User: The target is a YbjN domain-containing protein from Actinomycetes.

Target sequence: MGEEISHREAVAEVLRAALDDSGIAWDQPSSDPWTFVAQLPGTRKLSTTCSLRVGEQTLSLNAFVVRRPDENFEEFYRWMLERNTRIYGLSYALDRLGDVYLVGRLPLSAVTPDEIDRLLGTVLENADEPFNQLLELGFASAIRREWEWRVKRGESTRNLEAFGRITGADE

Starting nanobody, numbered sequentially along its chain: EVKLVESGGGLVQPGGSLRLSCAASGSDSLLHTMGWYRQTPGKQRDLVADITIFGRTKYGDSVKGRFTISRDNTKNTVYLQMNSLKPEDTAVYYCYGQTASGEKYWGQGTQVTVSS

Backbone model:
């Protein structure tokens, strides 16, 4: 394996170039130059933070989805487990605090620009696209309280319009 | 379920231009890849162009340099600018979309005819 540039370094360069070519903002923690922290812009969320680490044998991906739900844990987690059967290359998982991530790993030999693009697309499809549905499942009481508080004070409810099934505003 | 709706086809003289649009709607409307295939009678559909949500493009050899694909992710819409049109570009153009997991969706097609 004695090469001028290691396979690990070559894969890290492929990842860096793919992020740059896609116009995705990224940064590296000073303590770990093998980690790329990317901010994926979304339509439901302002951004999704996605950490990609080039290990010695695998590329690891962790993307933040939502914080620990407030309620409705059984339906919330069941939804995720059922959706895991259809997700390309990643799965919903909980961290030690109960916050929800999409996680996955692939061998370094499988890292290509097309594969990176597809995995980042999977993050958007499963962290951004269903975001409002996840909020309805796990945070309905907080949404209802915020809507009622704004109505009571005569303030705008415009940013809650997506949740009409919870608030009753669609009736 | 994703619904794809094309617009912009028609009749144009050789050397002319057309712009196709395709909008995706539905609960799973965020598509990783969107683009166009085209089909002439008796032949299989051929890739014209596609683009990912991150802007990676692919073009069929016969259209490189003449066609430009783009997309607006906030509108779930893909566009094909077709310049320097030739009679051999005459075909039904089908919008397609594909999720990151590989599920494909097709529009109903729009006729493009290049004739003097």
């Amino acid at each position: 394996m004695g090469e001028e540039i290691s396979h690990r370094e070559a894969v890290a360069e492929v990842l860096r170039a793919a992020l740059d070519d896609s116009g995705i903002a990224w940064d590296q923690p000073s303590s770990d130059p093998w980690t790329f922290v990317a901010q994926l812009p979304g339509t439901r969320k302002l951004s999704t933070t996605c950490s990609l680490r080039v290990g010695e044998q695998t590329l690891s991906l962790n993307a933040f989805v939502v914080r620990r739900p407030d309620e409705n844990f059984e339906e919330f987690y069941r939804w995720m487990l059922e959706r895991n059967t259809r997700i390309y290359g990643l799965s919903y998982a909980l961290d030690r605090l109960g916050d929800v991530y999409l996680v996955g790993r692939l061998p370094l030999s499988a890292v290509t620009p097309d594969e990176i693009d597809r995995l980042l697309g999977t993050v958007l499809e499963n962290a951004d696209e269903p975001f409002n549905q996840l909020l309805e499942l796990g945070f309905a009481s907080a949404i209802r309280r915020e809507w009622e508080w704004r109505v009571k004070r005569g303030e705008s409810t415009r940013n809650l319009e997506a949740f009409g099934r919870i608030t009753g505003a669609d009736e | 379920e994703v619904k794809l709706v094309e617009s912009g086809g028609g009749l144009v003289q050789p050397g002319g231009s057309l712009r196709l649009s395709c909008a995706a709607s539905g609960s799973d409307s965020l598509l990783h890849t969107m683009g166009w295939y085209r089909q002439t009678p008796g032949k299989q559909r051929d890739l014209v162009a596609d683009i990912t949500i991150f802007g990676r493009t692919k073009y069929g050899d016969s259209v490189k340099g003449r066609f430009t694909i783009s997309r607006d992710n906030t509108k779930n819409t893909v566009y094909l600018q077709m310049n320097s049109l030739k009679p051999e570009d005459t075909a039904v153009y089908y919008c397609y979309g594909q999720t990151a997991s590989g599920e494909k969706y097709w529009g109903q097609g729009t006729q493009v005819t290049v004739s003097s």

All structures and binding effects here are computed predictions, not experimental measurements.

What does S29I/L30I do to the nanobody?

Advisor: Both positions are in CDR1, where S29 grazes target E129 and L30 rests against target L124. The mutant is predicted to bind far more weakly, with no reliable pose. Adjacent beta-branched side chains may strain the loop, though this pair cannot separate their effects. The starting design remains the parent.

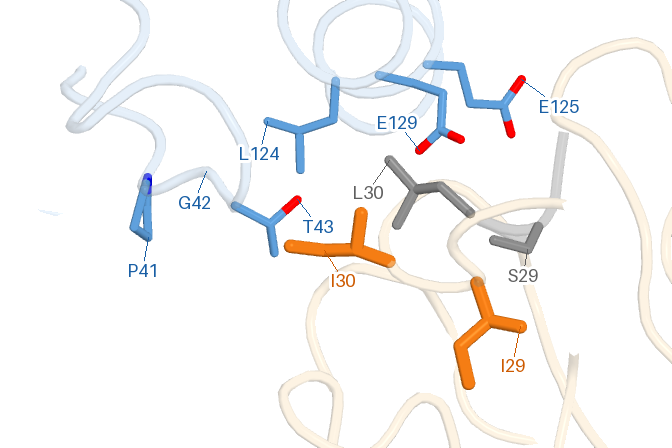
S29I/L30I laid onto the parent's pose near target L124, E125 and E129, with old side chains gray, new ones orange and target residues blue. Each close-up shows one of several predicted models, with close polar atoms joined by dashes; the discussion ignores those that don't recur across predictions.

User: What about L31G?

Advisor: L31, also in CDR1, only brushes target E125. Predicted affinity falls. The glycine backbone hydrogen-bonds to E125, but binder H32 loses its hydrogen bonds to target D117, and binder R56 moves its salt bridge from target D114 to D117. Glycine probably loosens a loop that positions H32, and the parent is kept.

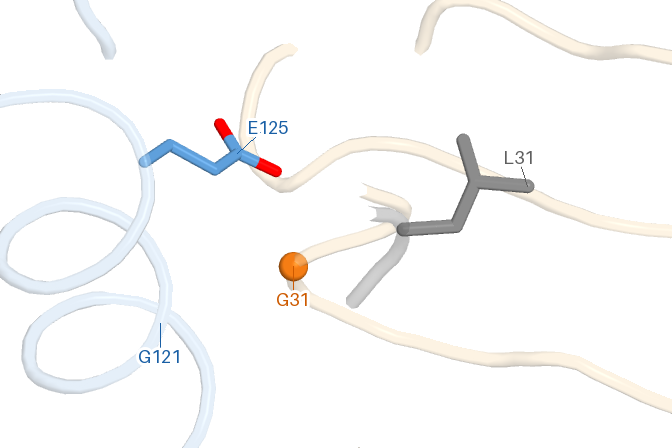
L31G beside target G121 and E125.

User: How does A100Y fare?

Advisor: A100 in CDR3 sits against target T122, while its backbone hydrogen-bonds to target R118 and E125. The modelled interaction gets much weaker, so alanine stays. No dependable pose emerges, which suggests that a tyrosine ring cannot fit where the backbone comes so close to the target helix.

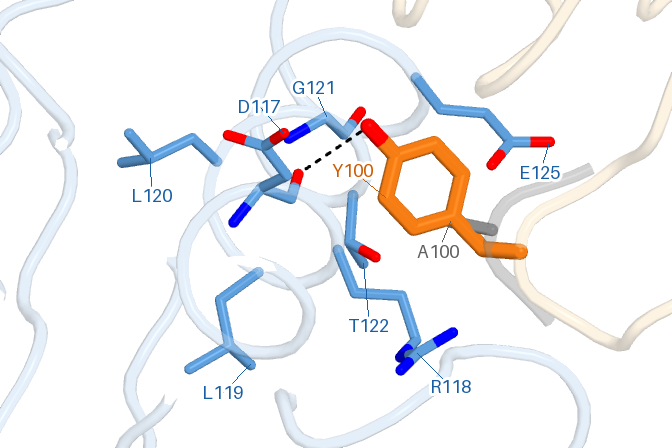
A100Y with target R118, G121, T122 and E125.

User: And F54E?

Advisor: F54 in CDR2 nestles among target I24, D117, L120, G121 and L124. Predicted binding is sharply reduced, and the mutant cannot be placed with confidence. Glutamate would bring a charge into a mostly nonpolar patch, next to the like charge of D117, which is a likely reason. The parent keeps F54.

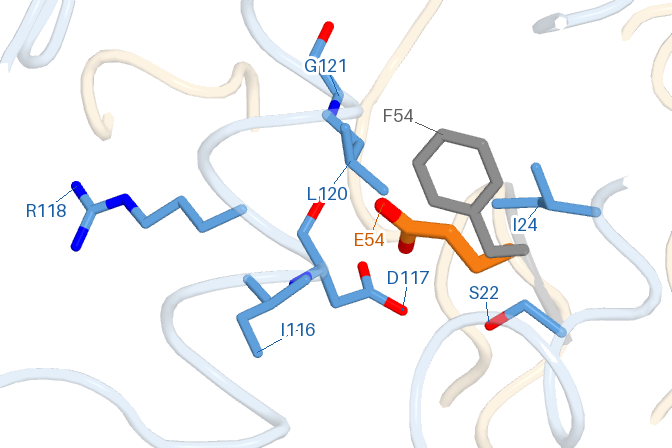
F54E laid onto the parent's pose among target I24, D117, L120 and G121.

User: What happens with R56F?

Advisor: R56 in CDR2 forms a salt bridge with target D114 and lies along target P113 and D117. The substitution is predicted to diminish binding greatly and is dropped. There is no trustworthy pose to inspect, but phenylalanine cannot pair with a carboxylate, so it presumably suits this acidic stretch poorly.

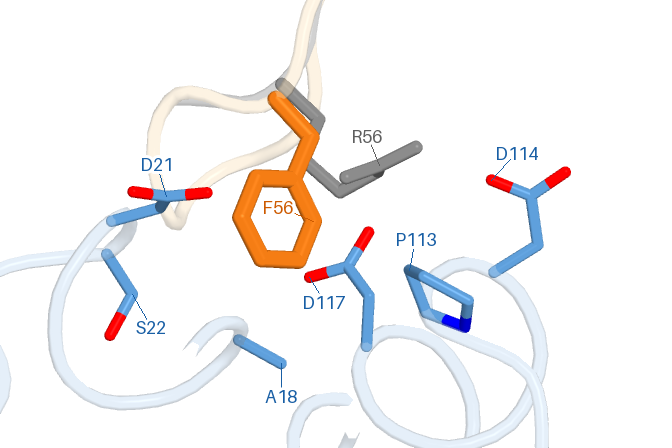
R56F near target P113, D114 and D117.

User: What does F54H do?

Advisor: It replaces the phenyl ring lying against target I24, L120 and L124 with an imidazole. Predicted affinity falls steeply, leaving the parent in place, and the binding geometry is uncertain. Histidine is aromatic but smaller and more polar, so a flat ring alone seems insufficient here.

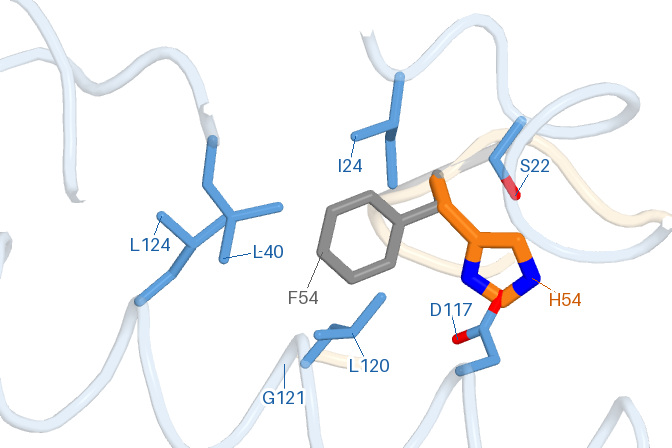
F54H laid onto the parent's pose, with target I24, D117, L120 and L124.

User: And F54L?

Advisor: Here an aliphatic side chain replaces the ring spanning target I24, D117, L120, G121 and L124. Predicted binding is essentially unchanged. Leucine reaches only D117 and L120, and binder A100 gives up target R118, T122 and E125 for Y88. Binder D28 gains a salt bridge to target R86, and binder T74 meets target T43. These gains may offset the losses, but the substitution is not carried forward.

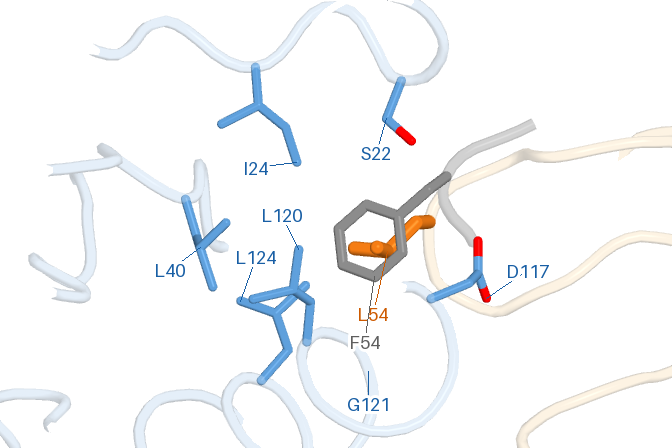
F54L among target I24, D117, L120 and L124.

User: How about L30R/H32E?

Advisor: In CDR1, L30 touches target L124, while H32 hydrogen-bonds to the side chain and backbone of target D117 and leans on target R118. This mutant is predicted to bind more weakly and is set aside. Binder R30 forms a salt bridge with target D128, and binder R56 with D117, but E32 puts a negative charge close to D117. That repulsion may outweigh the gains, although neither substitution is tested alone.

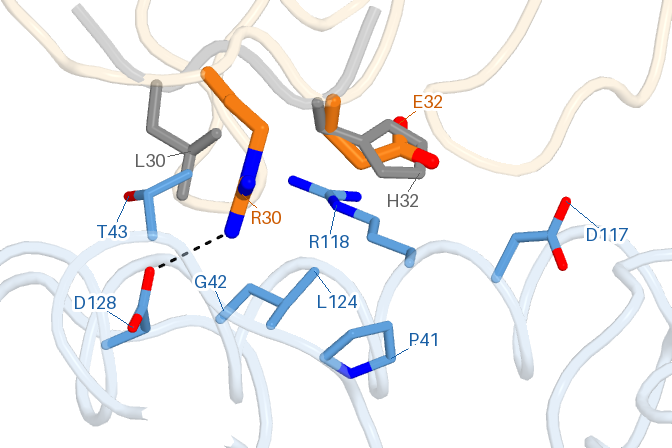
L30R/H32E with target D117, R118, L124 and D128.

User: What comes of D28N/S29I?

Advisor: Both CDR1 residues only skim target E129. The pair is predicted to boost binding and becomes the parent. N28 and I29 remain peripheral, yet binder L30 now touches target E125, binder A100 meets target G121, and binder S101 hydrogen-bonds to E125. Removing a negative charge near E129 could help, as could reshaping the loop, so neither substitution gets the credit alone.

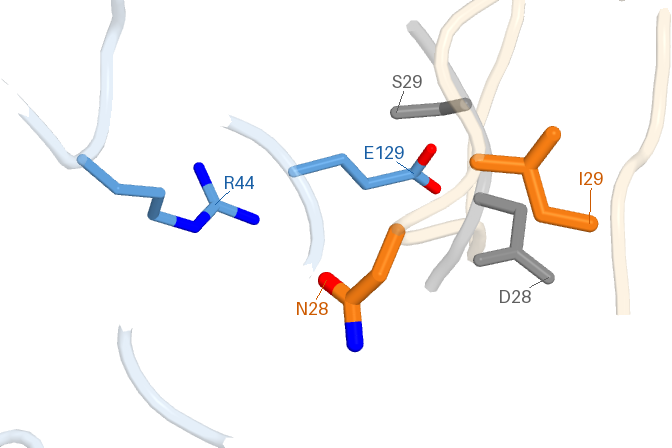
D28N/S29I near target R44 and E129, with the old binder laid onto the new pose.

User: What does H32D/F54Y do to this parent?

Advisor: Binder H32 hydrogen-bonds to target D117, and binder F54 covers the patch around target L120, now including S22. The modelled interaction gets far weaker, with no credible pose, and the parent stands. Aspartate may repel D117, and the tyrosine hydroxyl may be hard to bury. Either could be responsible.

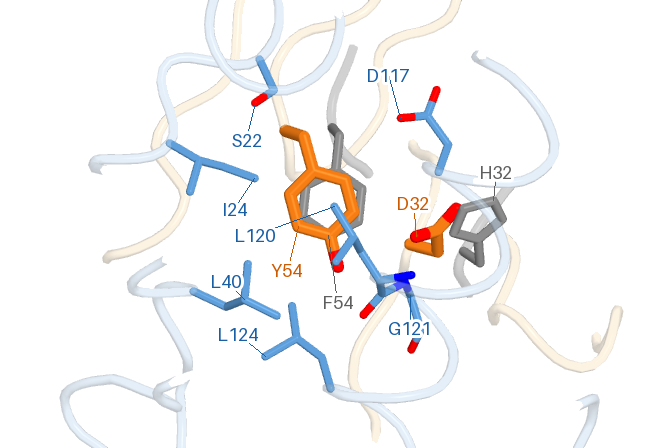
H32D/F54Y with target S22, I24, D117 and L120.

User: And L30I by itself?

Advisor: In this parent, L30 lies against target L124 and E125, and its backbone hydrogen-bonds to target E129. Predicted affinity falls a long way, so leucine stays. Isoleucine makes no lasting target contact, the pose shifts, and binder R56 no longer rests on target D117. Branching next to the backbone probably disturbs CDR1, which could also account for S29I/L30I.

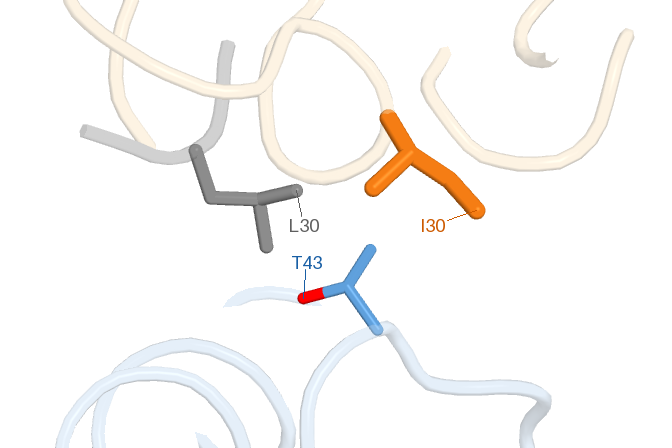
L30I near target T43, with the old binder laid onto the new pose.

User: What about F54W/R56M?

Advisor: In CDR2, F54 fills the target's nonpolar patch and R56 pairs with target D114. Predicted binding is greatly reduced, no clear pose is found, and neither substitution is kept. Tryptophan may be too bulky, and methionine offers length without a positive charge, but their shares of the loss are unknown.

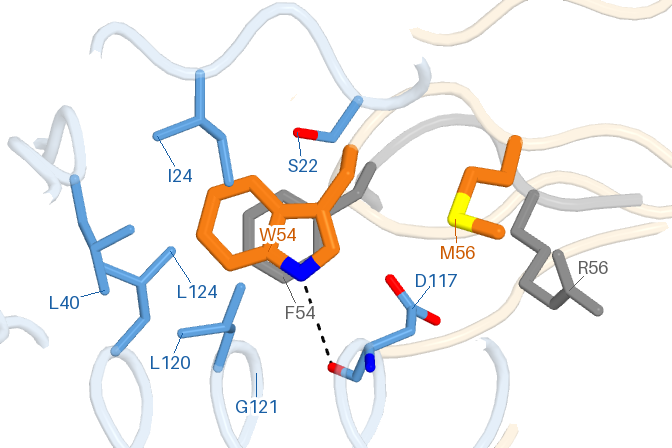
F54W/R56M with target I24, D117, L120 and L124.

User: How does N28W/R56Y compare?

Advisor: Binder N28 lightly touches target R44 and E129, while binder R56 lies across target P113, D114 and D117. The mutant is predicted to bind much more weakly than the parent, which is retained. Its placement is unreliable. Losing the salt bridge to D114 would fit the other R56 mutants, though the tryptophan may contribute too.

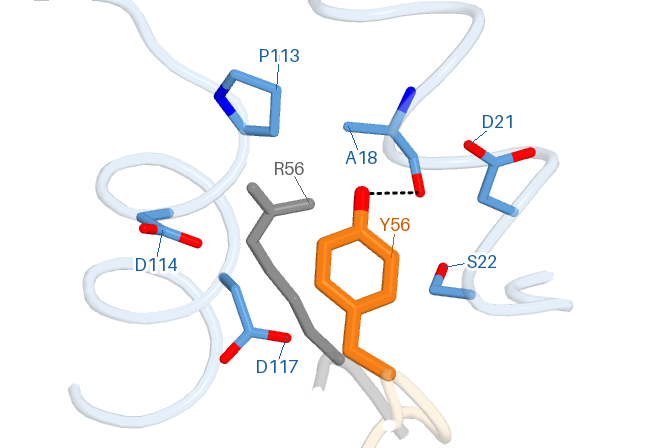
R56Y near target P113, D114 and D117.

User: What does L31I do?

Advisor: L31 has no consistent contact with the target in this parent. Predicted affinity rises, and this mutant becomes the parent. I31 has no consistent contact either, and binder S101 loses its hydrogen bond to target E125, so the contacts do not explain the gain. Together with L31G, it suggests that a bulky side chain here supports the shape of CDR1.

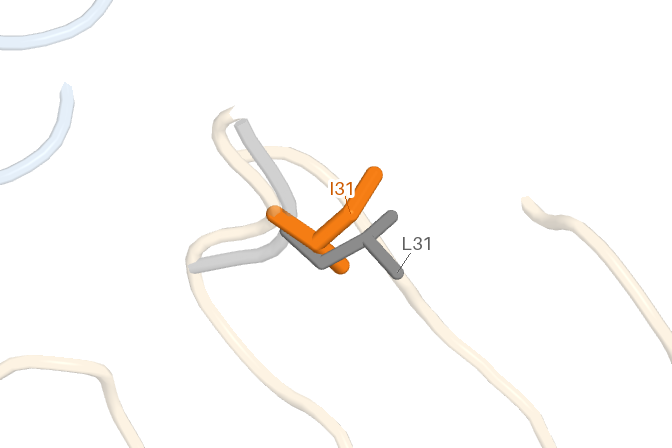
L31I, with no target residue close enough to be drawn.

User: What does F54L do in this background?

Advisor: F54 contacts target S22, I24, D117, L120, G121 and L124. This time leucine is predicted to diminish binding severely, so F54 remains. L54 holds only I24, D117 and L120, and binder A100 again moves to target Y88, losing its grip on R118, G121 and T122. The earlier salt bridge to target R86 is unavailable now that binder D28 is asparagine, which may be why the same substitution costs more.

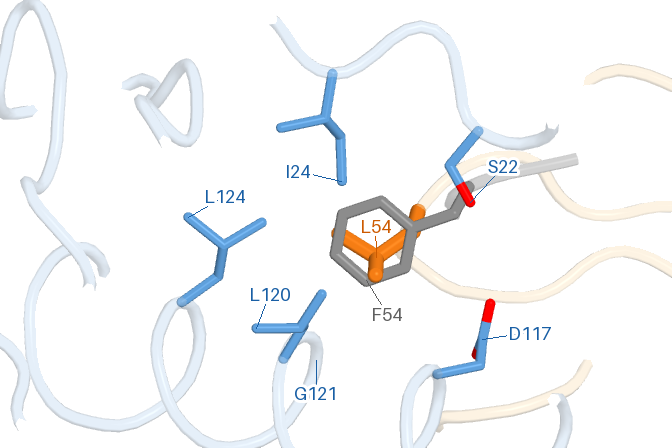
F54L among target S22, I24, D117, L120, G121 and L124.

User: And S101L?

Advisor: S101 in CDR3 makes only glancing contact with target R86, Y88, R118 and E125. The modelled interaction becomes much weaker, and serine is kept. Leucine settles against R86 and Y88, and the backbone of binder H32 hydrogen-bonds to E125, but binder F54 loses target D117 and binder A100 loses target G121. The added bulk may lever the central contacts out of position.

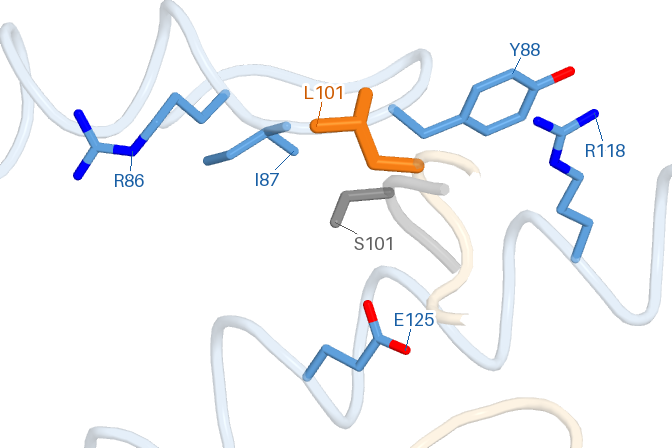
S101L with target R86, Y88, R118 and E125.

User: What happens with L30F?

Advisor: In the current parent, L30 merely grazes target E129. Predicted binding stays about the same, so the parent is unchanged. Phenylalanine spreads over target G121, L124, E125 and E129, while binder A100 loses G121. The position apparently tolerates a large side chain without beta-branching, but extra contact need not raise predicted affinity.

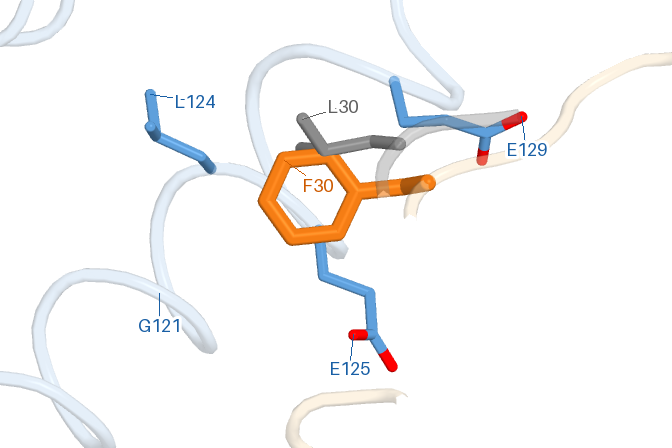
L30F with target G121, L124, E125 and E129.

User: Which design is best overall?

Advisor: The D28N/S29I/L31I mutant, which has a confidently modelled interface and is predicted to bind far more tightly than the starting nanobody.

Its sequence: EVKLVESGGGLVQPGGSLRLSCAASGSNILIHTMGWYRQTPGKQRDLVADITIFGRTKYGDSVKGRFTISRDNTKNTVYLQMNSLKPEDTAVYYCYGQTASGEKYWGQGTQVTVSS

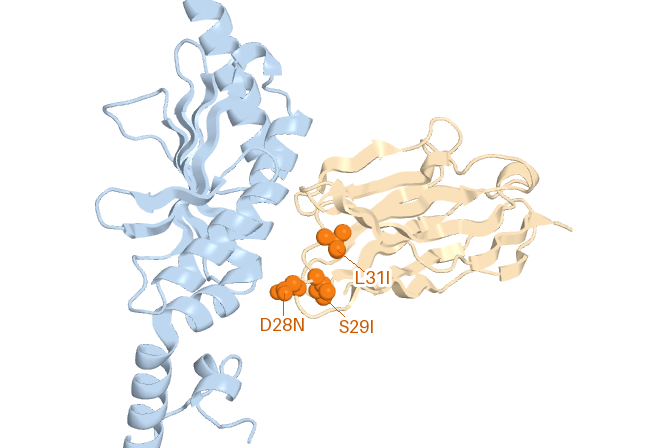
The whole final complex, with the target pale blue, the binder pale orange and side chains that differ from the start as orange spheres.

User: What does this target want from a binder?

Advisor: The predictions favor a close fit along the target helix running from P113 through E125. Its acidic near end suits hydrogen-bond donors and positive charges: binder H32 and T52 bond to D117, while R56 and K58 form salt bridges with D114. The nonpolar patch around target I24, L120 and L124 favors phenylalanine at binder position 54. A small residue at binder position 100 appears to let the backbone reach target R118 and E125.

The predicted gains come from CDR1 residues with little direct contact, namely N28 with I29, and I31. The predictions argue against polar replacements for F54, uncharged replacements for R56, isoleucine at 30, glycine at 31, and added bulk at 100 or 101. Acidic residues at 32 also look unfavorable, though they appear only in double mutants. Leucine at 54 is tolerated in one parent and costly in another, so a substitution needs rechecking whenever the background changes.